# Fitting a minibinder to a DUF1203 domain-containing protein

The site on this DUF1203 domain-containing protein from Alphaproteobacteria posed a problem of mixed chemistry. Its strands offered hydrophobic side chains interspersed with charged ones, while its loops, rich in glycine and asparagine, presented backbone and side-chain amides. A binder had to cover the nonpolar patches while supplying partners for the polar groups it separated from water. Every structure and outcome described here was computed, and no binding was measured.

Target sequence: MHYHPYEQSFVDHVRKGGADANGQPAERAISDGQGKPCRSCLNTIPEGAAMLILAARPFPQPQPYAETGPIFLCAEHCAPYAGENVPPVLTSSPDYLMKAYSADNRIVGGTGRITPADEIDAYGTTLFERPEVAYIDVRSARNNCFLTRITRDD

Starting minibinder, 92 residues: GVRERLIELILRFKRQAGDDYGAITEEQLRRLEDYQLVSLAFSLAQDNPNLDLDDFEEFIEYVDEFRNPDDIEARYAYRYQLASIERYYRRR

Structure prediction before any mutation:
Amino acid sequence: MHYHPYEQSFVDHVRKGGADANGQPAERAISDGQGKPCRSCLNTIPEGAAMLILAARPFPQPQPYAETGPIFLCAEHCAPYAGENVPPVLTSSPDYLMKAYSADNRIVGGTGRITPADEIDAYGTTLFERPEVAYIDVRSARNNCFLTRITRDD
Amino acid sequence: GVRERLIELILRFKRQAGDDYGAITEEQLRRLEDYQLVSLAFSLAQDNPNLDLDDFEEFIEYVDEFRNPDDIEARYAYRYQLASIERYYRRR
């Protein structure tokens, strides 16, 4: 399975002061190093580093099931996640919300699950056995915030 | 209490939204932590084209019981998810 950084054109846009999914510029803060996952590098934003807080809708347009919520980004450029392993961002919580989507960006029914952190790969593998599953979103279990999107190995 | 009412509300949202979390049962909901219930409720509300606004207002009252105003992530999560749901219903 491939874990993806947030779309880089959007990341670059908001870092330059562009509008987020709610039409507002990102808010700026300083990370305390605790539970501040960047959605580009998929790593925790270090204590003392500048970060952005913004609304993200990881779907091509507003539509039913196009969930919108906050994400964090490193304020400065960071290398987009390109690893093959489970991203570091998925080690900071005991569990996550996982939900599968079809190629037309609709929820595949019955797939939503609160998933232990160490079962993300196994559940994702199971979901990808269903041919109608195009991708899987991983969201925080604490606040329902988007973390990363997963696609098949092909 | 608040937890029981939140579980009843999640079951209503699930019915209204269809089968998003279709395998999850009432017994499984009763085993979840409060924060997990809140997150499921937000997800189901955002994924519910038939959301009843009275049910949503009731849910917001319950979420306020669990909200930590000093937690920056929770504060933004509630603000942005609420804004998304309100925008969706304003467009109907």

In the starting model, binder helix 3 lay against the target's Glu67, Asp95, Lys99, Ile114 and the loop from Ala141 to Asn144. Helix 5 reached the same loop and covered a patch around target Ile53 and Pro70. A binder loop near Asp20 paired with the target backbone from Gly110 to Gly112. Each new design was made from the running best and compared with it.

## Design 1: E73N

Glu73, on binder helix 5, rested against target Phe72 and Asn143 and hydrogen-bonded to the latter. Swapping it for asparagine was predicted to be neutral, so the starting design remained the running best.

Asn73 kept the Phe72 contact and exchanged the bond to Asn143 for one to the backbone of target Gly35. One polar contact may have compensated for the other, and the negative charge appeared dispensable.

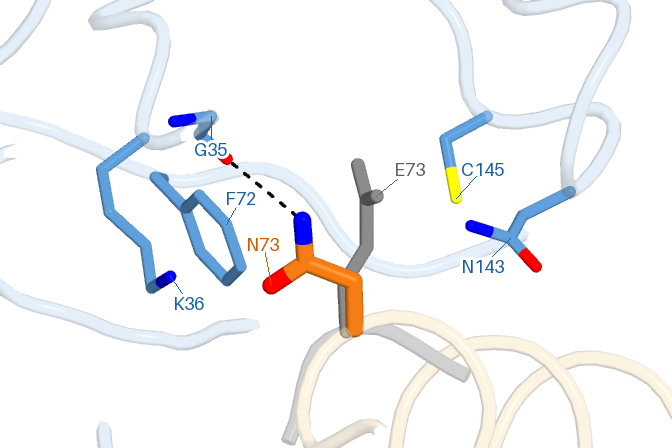
The E73N swap, with the old side chain in gray, the new one in orange, and target residues including Gly35, Phe72 and Asn143 in blue. Throughout, dashed lines are the polar contacts of just the one model drawn; only those that persist from model to model count as bonds in the text.

## Design 2: Q81Y

Binder Gln81, also on helix 5, hydrogen-bonded to target Asn144 and the backbone of Asn143. Tyrosine here was predicted to weaken binding and was not kept.

Tyr81 found no stable contact with the target, and binder Ser39 lost backbone partners in the same target loop. The glutamine amide can both donate and accept hydrogen bonds, and the bulky ring probably could not place its hydroxyl to do the same work.

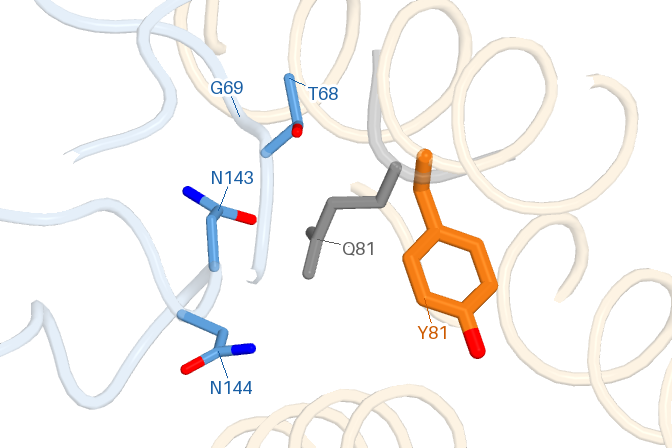
Q81Y beside target Thr68, Gly69, Asn143 and Asn144.

## Design 3: D19S/F42Y

Asp19, in the binder loop, shared a backbone hydrogen bond with target Gly110, while Phe42 on helix 3 only grazed target Asn144. With serine and tyrosine in their places, the design was a poorer predicted binder and was set aside.

Ser19 lost the backbone bond and merely brushed target Gly109, whereas Tyr42 settled against target Glu67 and Asn144. Binder Tyr21 and Leu32 also lost packing contacts. These losses may have outweighed the gains, but neither swap could be blamed individually.

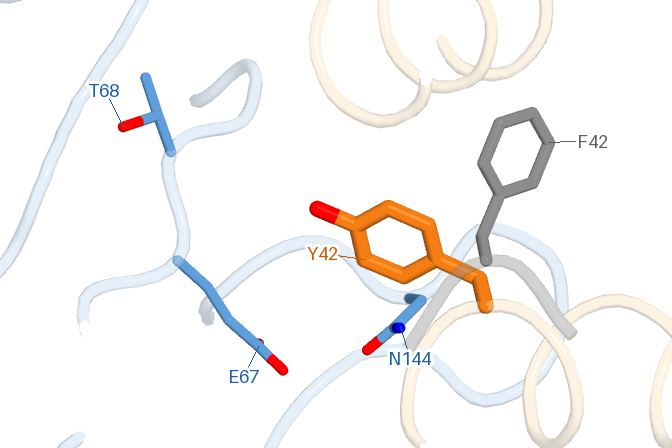
F42Y with target Glu67, Thr68 and Asn144.

## Design 4: D19E

This swap lengthened binder Asp19, the backbone partner of target Gly110, while preserving its charge. It was expected neither to help nor to hurt, and aspartate stayed.

Glu19 gave up the backbone bond and made only glancing contact with target Gly109. That bond therefore seemed to contribute little, and its loss alone was an unlikely explanation for design 3.

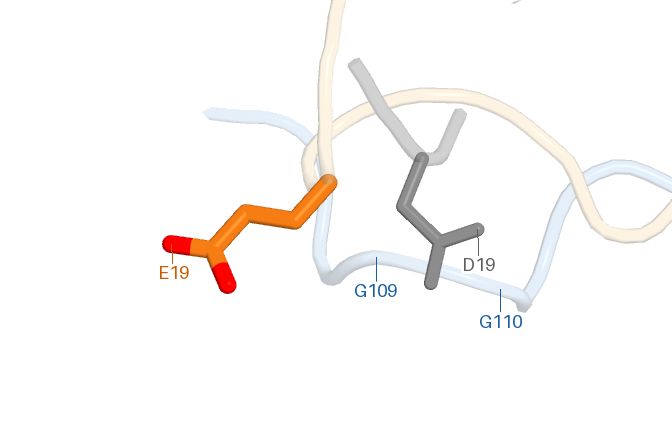
D19E near target Gly109 and Gly110.

## Design 5: Y76W

Tyr76 on binder helix 5 lay against target Glu27, Ile53 and Pro70 and hydrogen-bonded to Glu27. Replacing it with tryptophan was predicted to be deleterious, leaving the running best unchanged.

Trp76 still bonded to Glu27, covered Ile53 and Pro70, and now reached target Met51 and Phe72. However, binder Ser39 and Glu73 lost hydrogen bonds to target Asn143. The larger ring may have shifted the binder enough to disturb its fit against that loop.

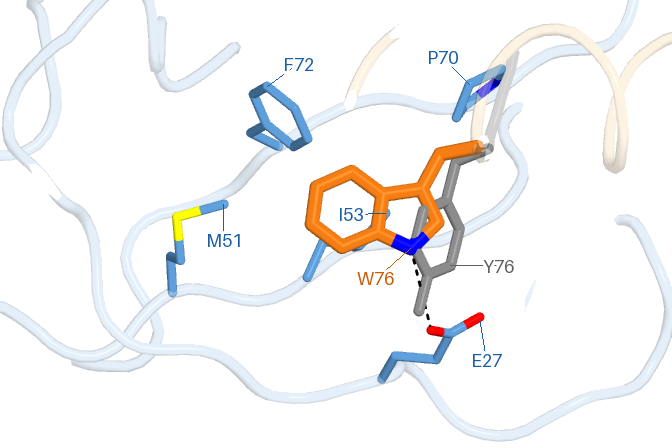
Y76W among target Glu27, Met51, Ile53, Pro70 and Phe72.

## Design 6: Y35Q

On binder helix 3, Tyr35 hydrogen-bonded to target Asp95 and leaned on Ala141 and Arg142. Glutamine in its place was predicted to strengthen binding greatly. This design became the running best, and Y35Q was carried forward.

Gln35 itself retained only the Arg142 contact, and some hydrogen bonds to the target backbone disappeared elsewhere. In return, binder Glu33 formed a salt bridge with target Arg142, binder Gln36 packed against that arginine, and binder Tyr21 met target Leu97. Removing the rigid ring plausibly let the neighboring polar side chains close around Arg142.

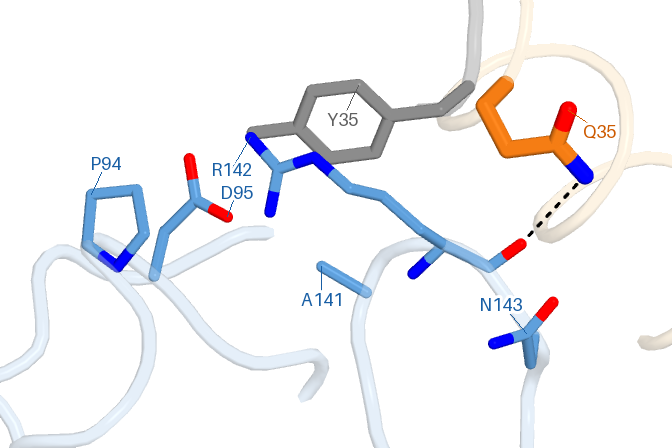
Y35Q with nearby target residues, including Asp95, Ala141 and Arg142.

## Design 7: Q46L

Binder Gln46, on helix 3, lay against target Glu67 and hydrogen-bonded to the backbone of Thr68. The swap to leucine was predicted to diminish binding sharply and was discarded.

Leu46 still touched Glu67, but its hydrocarbon side chain could not bond to Thr68. Binder Tyr21 also lost its hold on target Lys99, as did binder Leu40 on target Ile114. Leaving a backbone group without its partner was a likely cost, which new bonds to target Asn143 apparently did not repay.

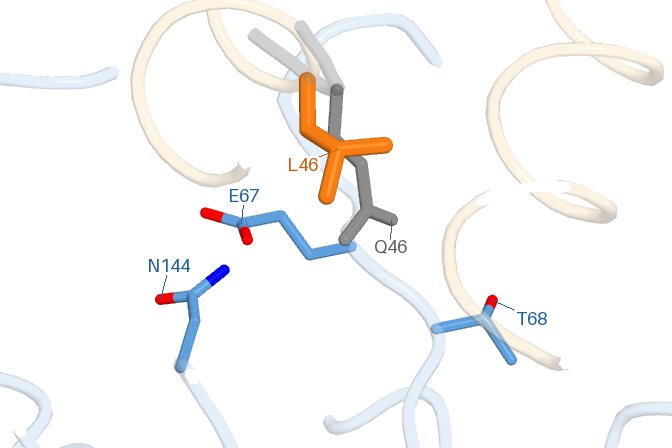
Q46L beside target Glu67, Thr68 and Asn144.

## Design 8: Y80Q

The ring of Tyr80, on binder helix 5, covered target Leu54, Ala55, Gly69 and Pro70. Glutamine here gave a far poorer predicted binder, so tyrosine was retained.

Gln80 hydrogen-bonded to target Asn22 and still touched Gly69 and Pro70, but no longer packed against Leu54 or Ala55. This largely nonpolar patch probably needed a broad surface that a slender polar side chain could not supply.

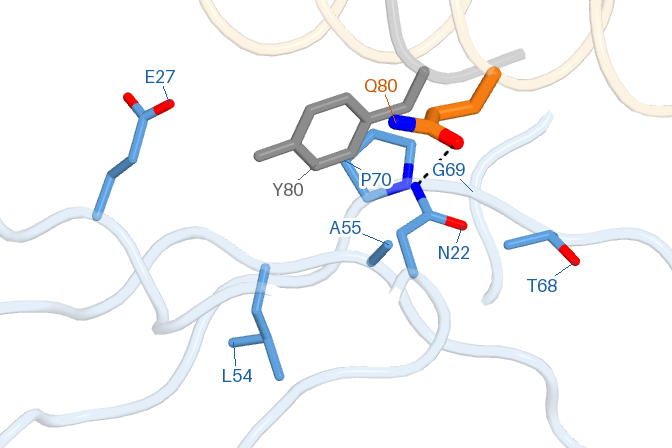
Y80Q among target residues including Asn22, Leu54, Ala55, Gly69 and Pro70.

## Design 9: Y80F

This swap removed only the hydroxyl from binder Tyr80, which sat over target Leu54, Ala55, Gly69 and Pro70. Predicted binding was essentially unchanged, and the running best stood.

Phe80 preserved all of that packing. Together with design 8, this suggested that the ring mattered and the hydroxyl was optional.

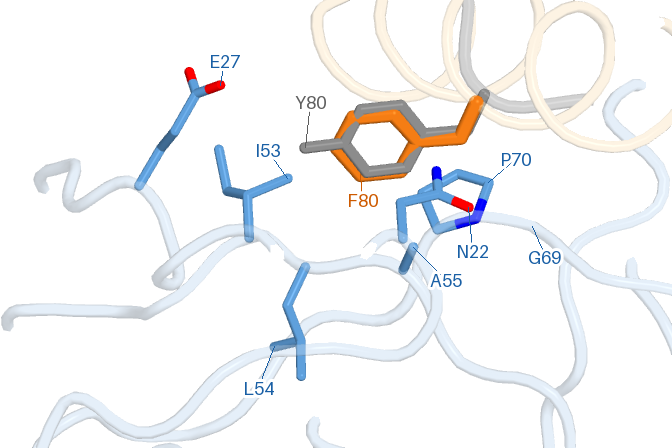
Y80F with target residues including Leu54, Ala55, Gly69 and Pro70.

## Design 10: Q46L/A74S

These swaps replaced binder Gln46, which contacted target Glu67 and the Thr68 backbone, and Ala74 on helix 5, which just reached target Asn143. The pair was expected to hurt binding severely and was not adopted.

Leu46 touched Glu67 and made a backbone hydrogen bond with target Tyr65, but the Thr68 bond was again absent. Binder Ser43 lost its bond to Glu67, and Ser74 only skimmed Asn143. Since Q46L alone had produced a large predicted loss, it was the likelier cause.

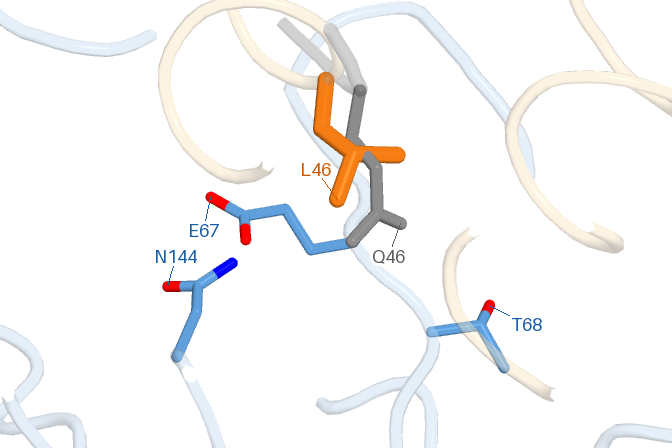
The Q46L swap of this pair, with target Glu67, Thr68 and Asn144.

## Design 11: S39D/S84L

Ser39 on binder helix 3 nestled against target Arg142 and Asn143 and hydrogen-bonded to the backbones of Ala141 and Asn144. Ser84 on binder helix 5 lightly touched target Thr68. Changing them to aspartate and leucine was predicted to be strongly deleterious, and neither swap was kept.

The binder could no longer be placed reliably on the target, so there were no new contacts to interpret. A larger, charged group may have fitted poorly among the backbone groups around binder position 39, although a contribution from Leu84 could not be excluded.

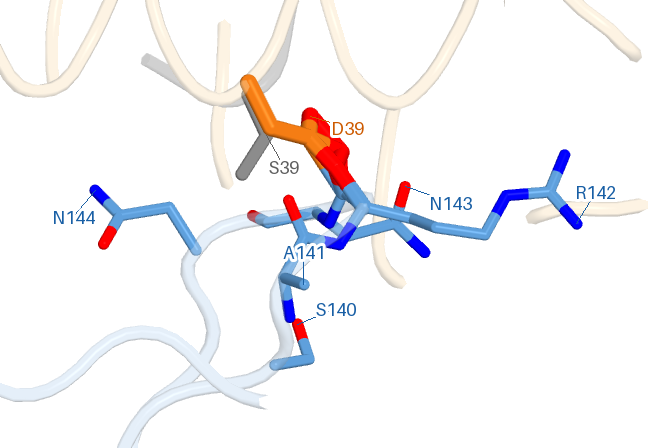
S39D with the target residues from Ser140 to Asn144.

## Design 12: R79K

Arg79 on binder helix 5 formed a salt bridge with target Glu27. Lysine was predicted to be a neutral replacement, and arginine remained.

Lys79 made the same salt bridge, suggesting that positive charge mattered more than the shape of the group carrying it.

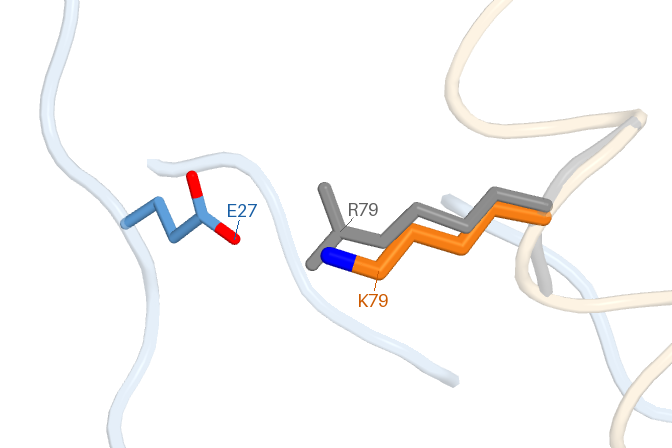
R79K next to target Glu27.

## Design 13: A74S/R87E

Both swaps fell on binder helix 5, where Ala74 grazed target Asn143 and Arg87 hydrogen-bonded to target Asn22. Together they were expected to make little difference, and they were not carried forward.

Ser74 remained a marginal neighbor of Asn143, while Glu87 had no lasting target contact. Unless the two effects cancelled, the bond to Asn22 was probably worth little. The result also supported Q46L as the main liability in design 10.

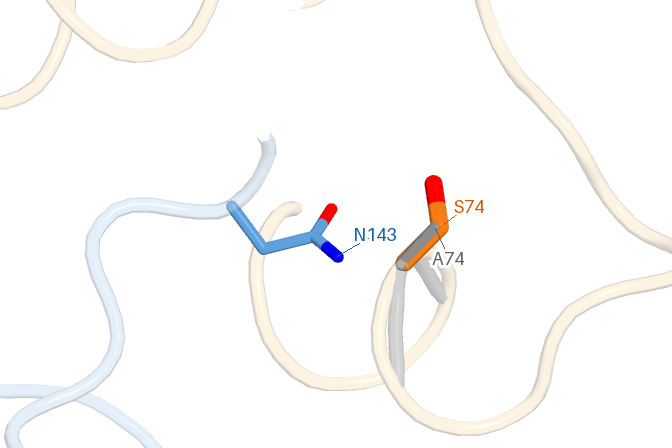
A74S near target Asn143.

## Design 14: A17Y

Ala17, on binder helix 1, had no consistent contact with the target. With tyrosine there, the design was neither a better nor a poorer predicted binder, and the swap was dropped.

Tyr17 did not engage the target either, presumably because this position lay outside the interface.

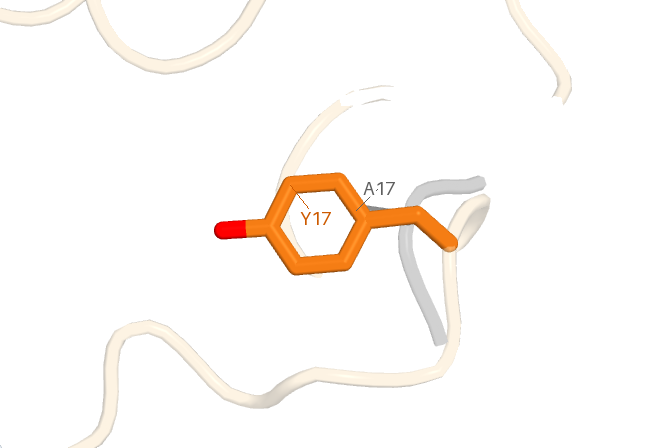
A17Y, with no target residue close enough to be drawn.

## Design 15: P49M

Pro49, in the binder loop after helix 3, brushed target Tyr65. The swap to methionine was predicted to be neutral and did not displace the running best.

Met49 packed against target Pro64, and other contacts appeared, including one between binder Ile24 and target Arg113. The contacts did not explain why these additions brought no predicted gain.

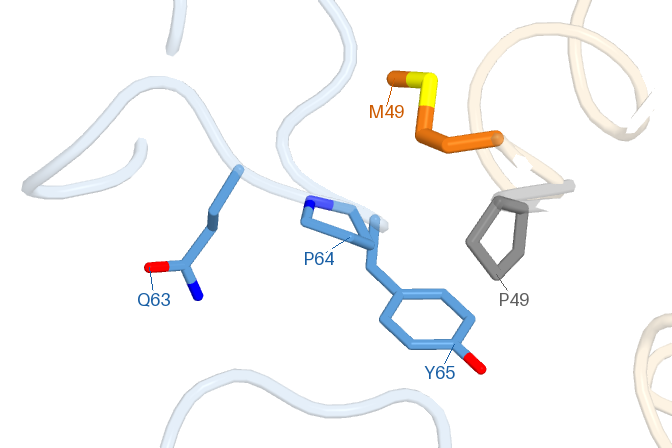
P49M alongside target Gln63, Pro64 and Tyr65.

## Design 16: G22D/F42Y

Binder Gly22, in a loop, skimmed target Gly110, Thr111 and Gly112, while Phe42 on helix 3 lay at the edge of contact with target Asn144. Swapping them for aspartate and tyrosine was predicted to boost binding, and both entered the running best.

Binder Asp22 packed against Gly112, and Tyr42 against Asn144. Binder Ala23 gained a backbone hydrogen bond with Gly112, binder Ser39 regained its bond to the backbone of target Asn143, and binder Tyr21 shifted its packing to target Ile107. Replacing the flexible glycine may have favored a loop shape suited to backbone pairing. Neither swap was tested alone, however, and F42Y had also appeared in the poorer design 3, so the credit belonged to the pair.

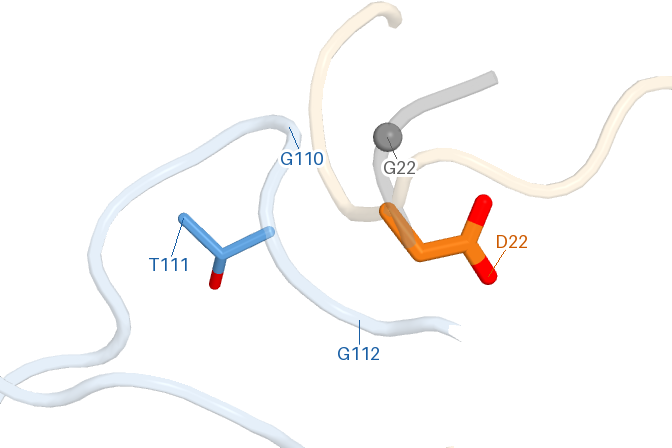
G22D beside target Gly110, Thr111 and Gly112.

## The final design

The best design overall carried G22D/Y35Q/F42Y. It was a far better predicted binder than the starting design, and its interface was modelled with confidence.

Final sequence: GVRERLIELILRFKRQAGDDYDAITEEQLRRLEDQQLVSLAYSLAQDNPNLDLDDFEEFIEYVDEFRNPDDIEARYAYRYQLASIERYYRRR

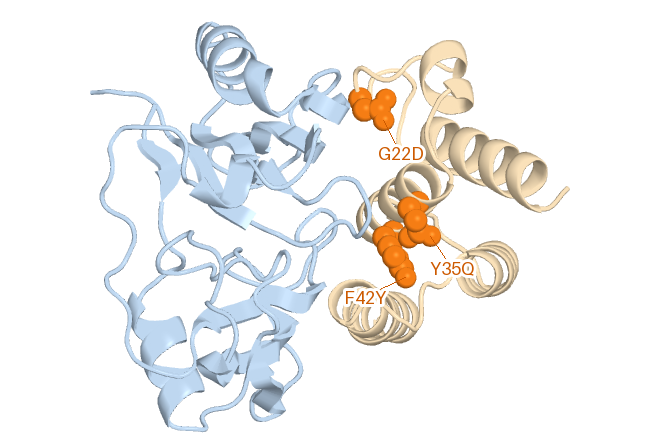
The whole final complex, with the target in pale blue, the binder in pale orange, and the side chains that differ from the start as orange spheres.

## What the target wanted from a binder

Along binder helix 3, the predictions favored polar side chains matched to the target's loops. Glutamine was preferred to tyrosine at position 35, beside target Arg142, and to leucine at position 46, where it bonded to the backbone of target Thr68. The small binder Ser39 bonded to the backbone of the target loop from Ser140 to Asn144. Binder Ser43 and Asp47 engaged target Lys99, although neither was varied. Aspartate at binder loop position 22 and tyrosine at 42 were favored in combination.

Along binder helix 5, the predictions favored single aromatic rings over the patch around target Pro70, with tyrosine at 76 and either tyrosine or phenylalanine at 80. Glutamine at 81 suited target Asn143 and Asn144, and either arginine or lysine at 79 paired with target Glu27. Binder positions 17, 19, 49, 73, 74 and 87 each tolerated a swap without predicted gain.

The changes to avoid, according to the predictions, were leucine at binder position 46, tryptophan at 76, loss of the ring at 80, tyrosine at 81, and the S39D/S84L pair. In general, the modelled interface did best when rings covered the nonpolar patch and the loop backbones kept their polar partners.